User: The target is a bacterial MmcQ/YjbR family DNA-binding protein: MNKKELIDFCLSLGPTFADTPFAKMEKGQPTVVMRHLKNKKSFAYISEREGRVNIAIKQKPEIAIELRDFFADINPAFHMNKTHWNDVLLGGDVADEQVCKMVEQSYDLIKPKR

The starting binder is a nanobody, numbered sequentially: QVQLQESGGGLVQPGGSLRLSCAASGFTFKDYSMSWVRQAPGEGREWVSYIGKSGSFTYYADSVKGRFTIARDNVKNTLYLLMDSLKSDDTAVYYCARLARGTKNGTNLENYDVWGQGTQVTVSS

Modelled complex:
């Protein structure tokens, strides 16, 4: 799964949009922030690291820790609250199906109240 | 003594169901992630399924997804594998295994430091 495919998947989850709030400050490819349309809250940060796609996503604390224990390419998020946020590096031991499940979980955790 | 002891194996027809149990003793079971691993005749060991310490995260090999369910009971110190829709390809000795602390990559069998003796599952028509 490449960066474009990952962004398209995030957009398919519901009323969402992407922006690049750090583009002017970043060297190389900009970080893409995936947000709920209604509340503008971010549920994913998509970036590139040494030629690999990275996505930061939110999880319930117990699941976040257990994912890190199982997957070599899942680690505490560098720029986010480490209790809930993981960095997921694509192209390694995390299958695309699992990446999609974790993105859906992050989307659901952050979705707006009615 | 640190021990894992599997039970519940047996002979079953294709399409049948079976529940494996693994009793843990001699260590704090709830502090360890666990896996089921199987070995078919003449084959190497194949990782089957993984469960995190609390049971909140589970993961499955593609060959068993949708048919097998891993579970744990941290009060009874027991690991389970519920196997449905069994096929002849599922014939193997099934082992429970404890993930060593401070390791990652739960499909890498070298990261498991305690193994049970195994229980035979045979699926034959």
């Amino acid at each position: 799964m490449n960066k474009k495919e990952l962004i398209d998947f995030c957009l398919s989850l519901g009323p969402t949009f992407a922006d690049t709030p750090f583009a002017k400050m970043e060297k190389g490819q900009p970080t893409v922030v995936m947000r709920h349309l209604k509340n503008k809250k971010s549920f994913a940060y998509i970036s590139e690291r040494e030629g690999r796609v990275n996505i930061a996503i939110k999880q319930k604390p117990e699941i976040a820790i257990e994912l890190r224990d199982f997957f070599a390419d899942i680690n505490p998020a560098f720029h986010m609250n480490k209790t809930h946020w993981n960095d997921v590096l694509l192209g390694g031991d995390v299958a695309d199906e699992q990446v999609c499940k974790m993105v859906e979980q992050s989307y659901d955790l952050i979705k707006p109240k009615r | 003594q640190v021990q894992l002891q599997e039970s519940g194996g047996g002979l079953v027809q294709p399409g049948g169901s079976l529940r494996l149990s693994c009793a843990a003793s001699g260590f704090t079971f709830k502090d360890y992630s666990m896996s089921w691993v199987r070995q078919a005749p003449g084959e190497g060991r194949e990782w089957v399924s993984y469960i995190g310490k609390s049971g909140s995260f589970t993961y499955y090999a593609d060959s068993v997804k949708g048919r097998f369910t891993i579970a744990r009971d941290n009060v009874k110190n027991t690991l389970y594998l519920l196997m449905d829709s069994l096929k002849s390809d599922d014939t193997a000795v099934y082992y429970c295994a404890r993930l060593a602390r401070g390791t990652k990559n739960g499909t890498n069998l070298e990261n498991y430091d305690v193994w049970g003796q195994g229980t035979q599952v045979t699926v034959s028509s």

Reply: All the structures and binding effects discussed here are computed predictions, not measurements.

User: The first round swaps the binder's F57V and Y59D together. Would it hold the target more firmly?

Reply: No, far less firmly, by prediction. In the binder's CDR2 loop, F57 lies against target E66, L67, F70 and F71, and Y59 against target F70, F71 and Q98. The variant cannot be placed reliably. Removing both rings probably strips the cover from a hydrophobic patch, though neither swap can be blamed alone. The start remains the running best.

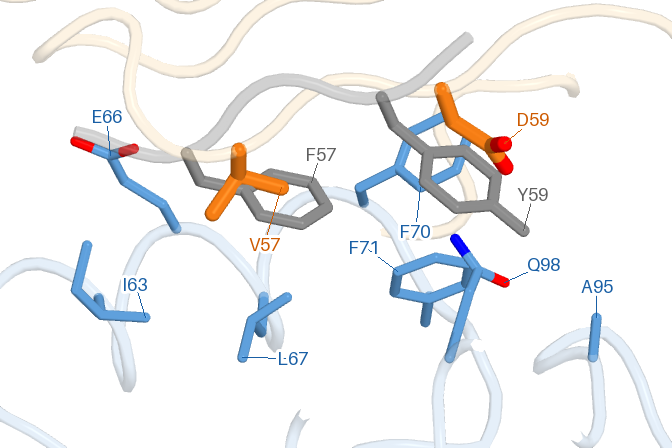
F57V and Y59D, with old side chains gray, new ones orange and target residues, including L67, F70 and F71, blue. In every panel, a dashed line is a polar contact in that particular model; some don't hold up in repeat predictions, and the text doesn't count them.

User: Report the expected outcome of G52Y relative to the running best.

Reply: Likely severely impaired. G52 in CDR2 only grazes target E66, and with tyrosine no dependable binding arrangement emerges. There is probably too little room for a ring so close to the target helix.

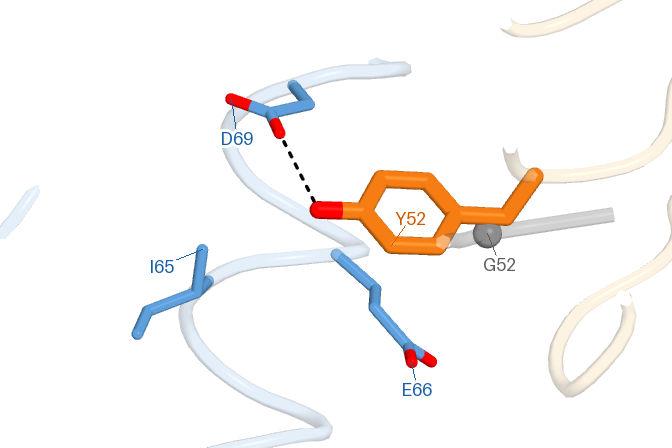
G52Y beside target I65, E66 and D69.

User: Is binding gained or reduced with N105M?

Reply: Neither; predicted binding is about unchanged. Either residue at this CDR3 position makes a backbone-to-backbone hydrogen bond with target F70, which may explain the tolerance. Methionine adds contact with target A72, while binder K104 trades its own A72 contact for a hydrogen bond to target N75. The swap is not kept.

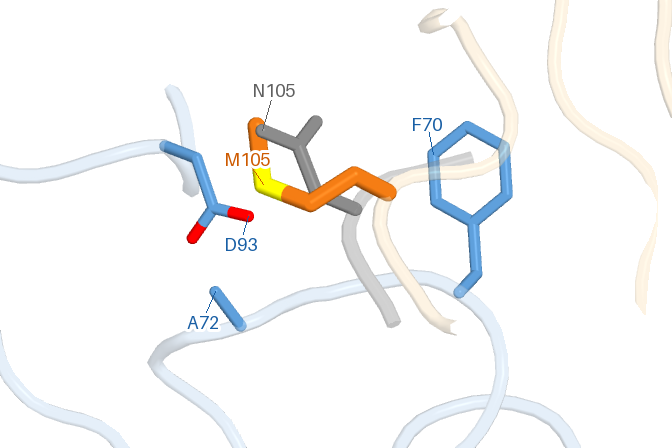
N105M near target F70, A72 and D93.

User: What is the net effect of Y50F with G106L?

Reply: A large predicted loss in binding. Y50 in CDR2 rests against target F70, and G106 in CDR3 bonds to that residue backbone to backbone. The variant has no trustworthy modelled position. Leucine might crowd or distort the loop, but this round cannot separate the swaps.

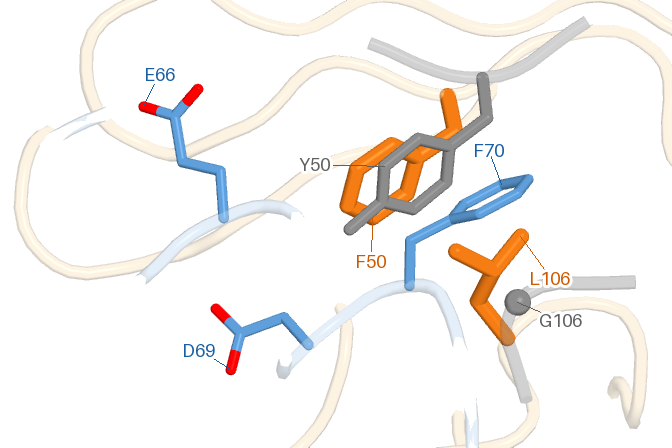
Y50F and G106L with target E66, D69 and F70.

User: Before I put L99K on the order sheet, does it hurt binding?

Reply: No, it is predicted to help. L99 in CDR3 scarcely reaches target D69, whereas lysine hydrogen-bonds to its backbone. A long side chain ending in a positive amine plausibly suits this acidic spot better than a hydrocarbon. L99K joins the running best.

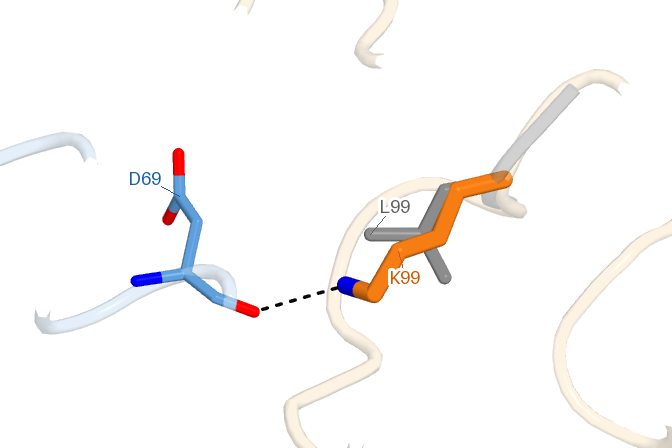
L99K beside target D69.

User: Is K104L likely to hurt the interaction?

Reply: Yes, it is expected to hurt. K104 in CDR3 hydrogen-bonds to the backbone of target R68, F71 and I74 and leans on A72. Leucine retains only the A72 contact. Its side chain cannot donate hydrogen bonds to backbone carbonyls, which probably explains the loss. K104 stays.

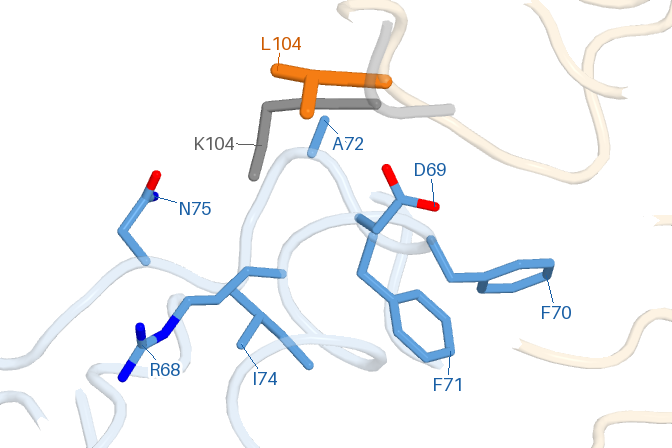
K104L with target residues including R68, F71, A72 and I74.

User: With S56T, would the binder hold on more firmly?

Reply: No, about as firmly as before in the prediction. At this CDR2 position, both serine and threonine hydrogen-bond to target E62 and touch I63. The extra methyl group seems to add little, and serine stays.

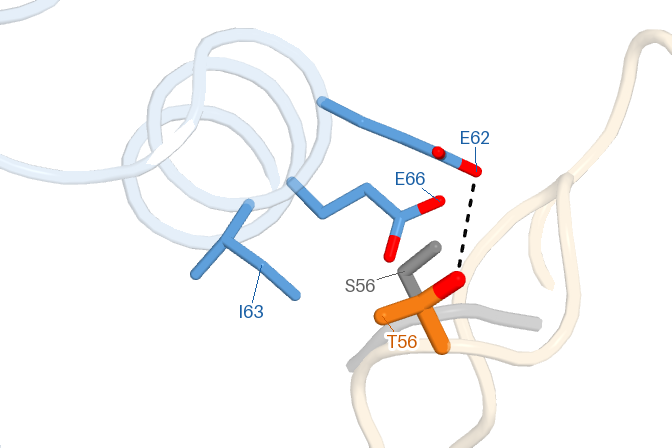
S56T near target E62, I63 and E66.

User: Report the expected outcome of S56A relative to the running best.

Reply: Likely comparable. Alanine gives up the hydrogen bond to target E62, keeps the I63 contact and bonds to target E66 through its own backbone. The hydroxyl therefore looks dispensable, or its loss is compensated. The running best is unchanged.

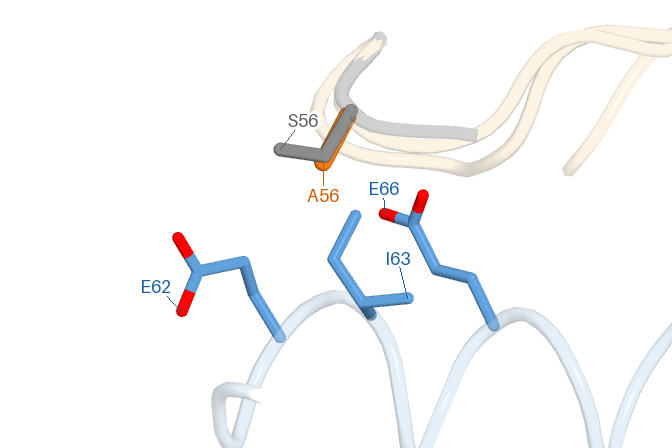
S56A near target E62, I63 and E66.

User: Is binding gained or reduced with K53A?

Reply: Gained, according to the prediction. This CDR2 residue loses its salt bridge to target D69 but keeps its backbone hydrogen bond to target E66. Meanwhile, binder S33 and Y50 gain hydrogen bonds to D69, and binder K99 settles against it. Removing the lysine may let these other partners reach the aspartate, so a salt bridge is not always worth preserving. K53A is carried forward with L99K.

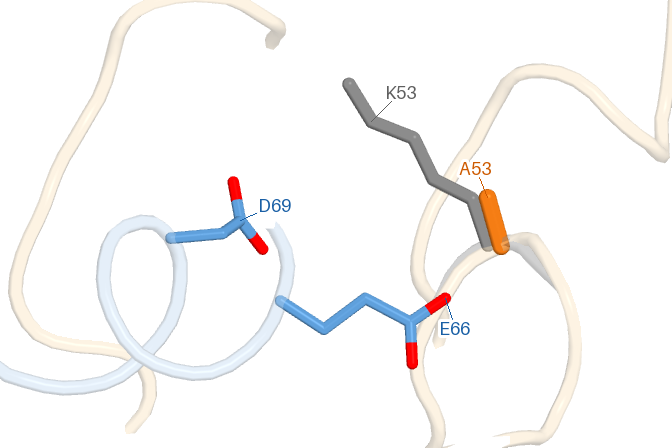
K53A beside target E66 and D69.

User: What is the net effect of adding G52S and N105G to the running best?

Reply: A net loss in predicted binding. Where glycine hardly met target E66, S52 touches it and forms a hydrogen bond. However, binder A53 and F57 lose their backbone bonds to E66, and F57 leaves target F70 while gaining I63. In CDR3, the backbone bond from position 105 moves from target F70 to D69, and K104 gains a bond to target N75. Both loops appear to shift unfavorably, though each swap's share is unknown. Neither is kept.

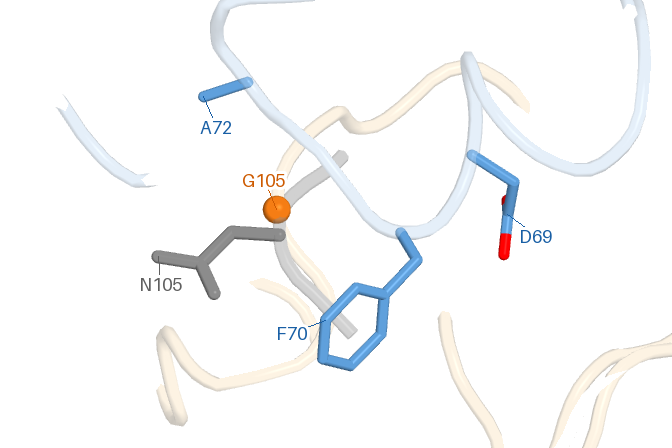
N105G with target D69, F70 and A72.

User: Before I order S56Y with F57M, does that pair hurt binding?

Reply: Yes, predicted binding suffers greatly. Y56 touches target E62 but lacks serine's backbone bond to target E66, and binder A53 loses its bond there too. M57 keeps the target E66 and L67 contacts and adds I63, but no longer reaches F70 or F71. Lost aromatic packing and a loosened backbone could both contribute. The pair is dropped.

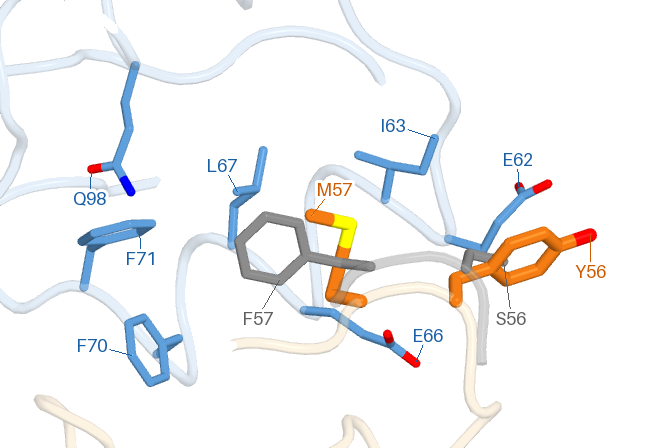
S56Y and F57M with target residues including E62, E66, F70 and F71.

User: Is S54N likely to hurt the interaction?

Reply: Yes, the prediction is that it hurts. Like serine, asparagine at this CDR2 position bonds to target E66 through both backbone and side chain. It also presses against E66 and bonds to the backbone of target E62, while binder G55 gains a backbone bond to E66. Only binder K99's packing against target D69 is lost, so the contacts do not readily explain the result. The swap is set aside.

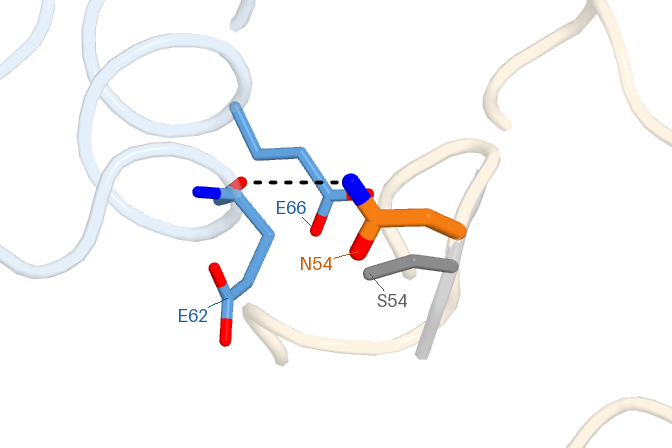
S54N beside target E62 and E66.

User: Would S56K make the binder hold on more firmly?

Reply: No, less firmly, as modelled. Lysine forms a salt bridge with target E62 and lies along E62 and I63, but serine's backbone bond to target E66 disappears. Target D69 also loses its hydrogen bonds from binder S33 and Y50 and its packing with K99. The new charge pair seems to come at the expense of the fit elsewhere, and S56 stays.

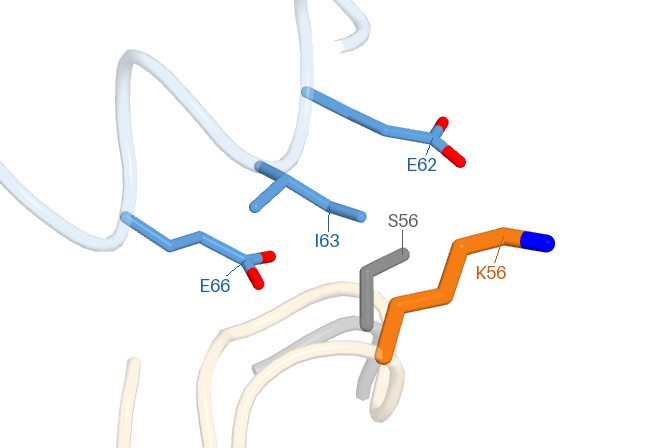
S56K near target E62, I63 and E66.

User: Report the expected outcome of Y50F with G52H.

Reply: Likely far weaker than the running best. F50 still meets target F70 but has no hydroxyl to bond with target D69. H52 presses on target E66 and D69, where glycine only skimmed E66. Although binder S56 gains a hydrogen bond to E66, binder A53, S54 and F57 lose their backbone bonds to it. Histidine may wedge CDR2 away, consistent with G52Y, but Y50F could contribute too.

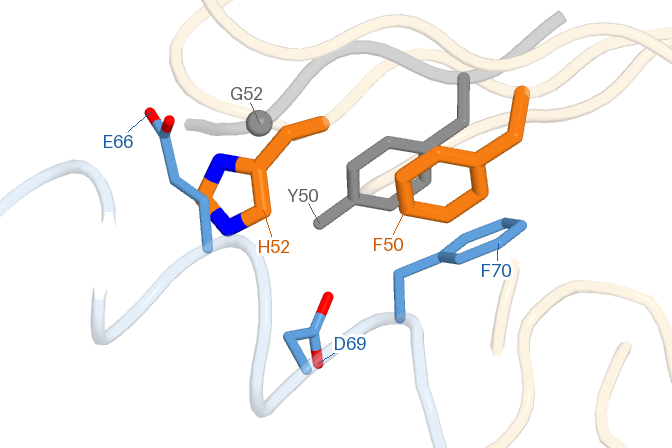
Y50F and G52H with target E66, D69 and F70.

User: Is binding gained or reduced with S54R and N105R?

Reply: Gained, by prediction. R54 keeps the backbone bond to target E66 but loses serine's side-chain bond. R105 keeps the backbone bond to target F70 and adds contact with A72 and a salt bridge to D93. Those additions suggest a reason for the gain, though either arginine could benefit from the acidic surroundings, and neither is tested alone. Both enter the running best.

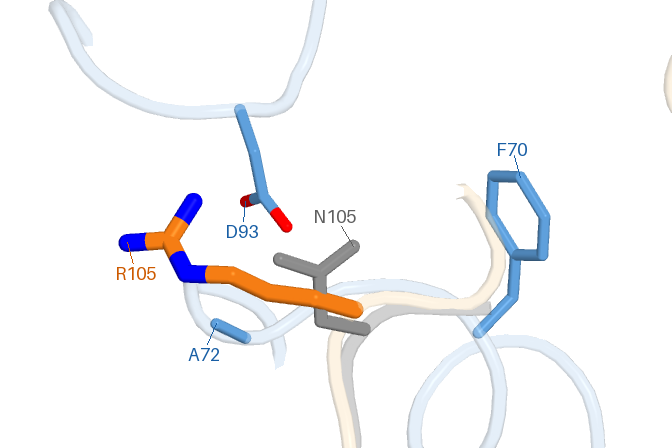
N105R near target F70, A72 and D93.

User: What is the net effect of K99H with R105G?

Reply: A large net loss in computed binding. K99 engages target D69 through packing, a salt bridge and a hydrogen bond to its backbone, whereas the shorter, mostly neutral histidine just brushes it. Binder S33 and Y50 lose their D69 bonds as well. G105 gives up target A72 and D93, and its backbone bond moves from target F70 to D69. Either swap could be costly, and neither is kept.

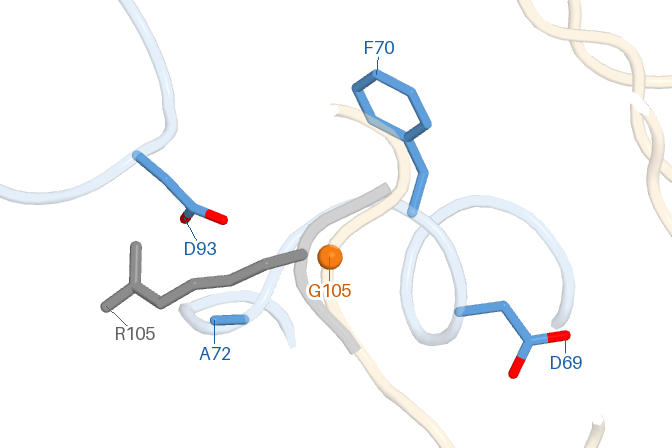
R105G with target D69, F70, A72 and D93.

User: Before G106P goes on the order sheet, does it hurt binding?

Reply: Yes, predicted binding suffers badly. Proline touches target F70 but loses glycine's backbone bond to it, plausibly because proline has no amide hydrogen and restricts the loop's shape. Binder K104 gains a bond to target N75, but binder F57 loses its packing against target E66, T107 its contact with target F70, and K99 its bond to the target's D69 backbone. G106 stays.

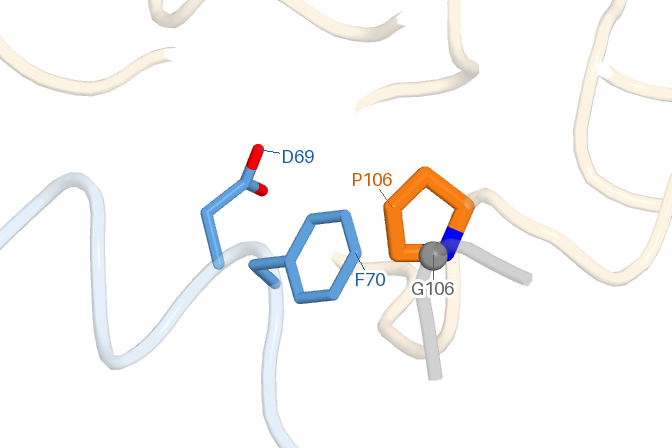
G106P beside target D69 and F70.

User: Which design is best overall?

Reply: The one carrying K53A, S54R, L99K and N105R, which is predicted to bind far better than the start, with a confidently modelled interface: QVQLQESGGGLVQPGGSLRLSCAASGFTFKDYSMSWVRQAPGEGREWVSYIGARGSFTYYADSVKGRFTIARDNVKNTLYLLMDSLKSDDTAVYYCARKARGTKRGTNLENYDVWGQGTQVTVSS

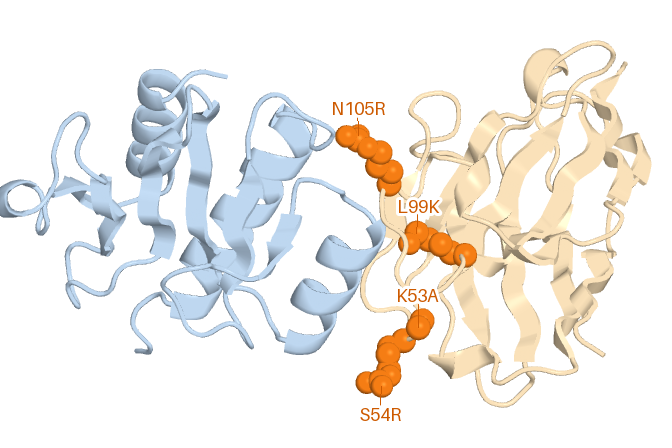
The whole final complex, with the target pale blue, the binder pale orange and side chains that differ from the start as orange spheres.

User: What does this target want from a binder?

Reply: The predictions favor aromatic cover for its hydrophobic patch: binder W47, Y50, F57 and Y59 surround target F70, with F57 and Y59 also reaching F71. They favor a CDR2 backbone close enough to hydrogen-bond to target E66, with glycine at binder position 52 and a small residue, such as serine, threonine or alanine, at 56.

Positive charge is favored in particular places. Binder K99 engages target D69 alongside S33 and Y50, K104 bonds to the target backbone at R68, F71 and I74, and framework K65 pairs with target E97. Binder R54 and R105 are favored as a pair, with R105 reaching target D93. Yet alanine beats lysine at binder position 53, and serine beats it at 56, despite the salt bridges lysine offers.

The predictions argue against bulk at binder position 52, asparagine at 54, leucine at 104 and proline at 106. Removing the ring at 57 or placing glycine at 105 also looks risky, though that evidence comes only from paired swaps. They generally disfavor new contacts that cost the existing hold on target E66, D69 and F70.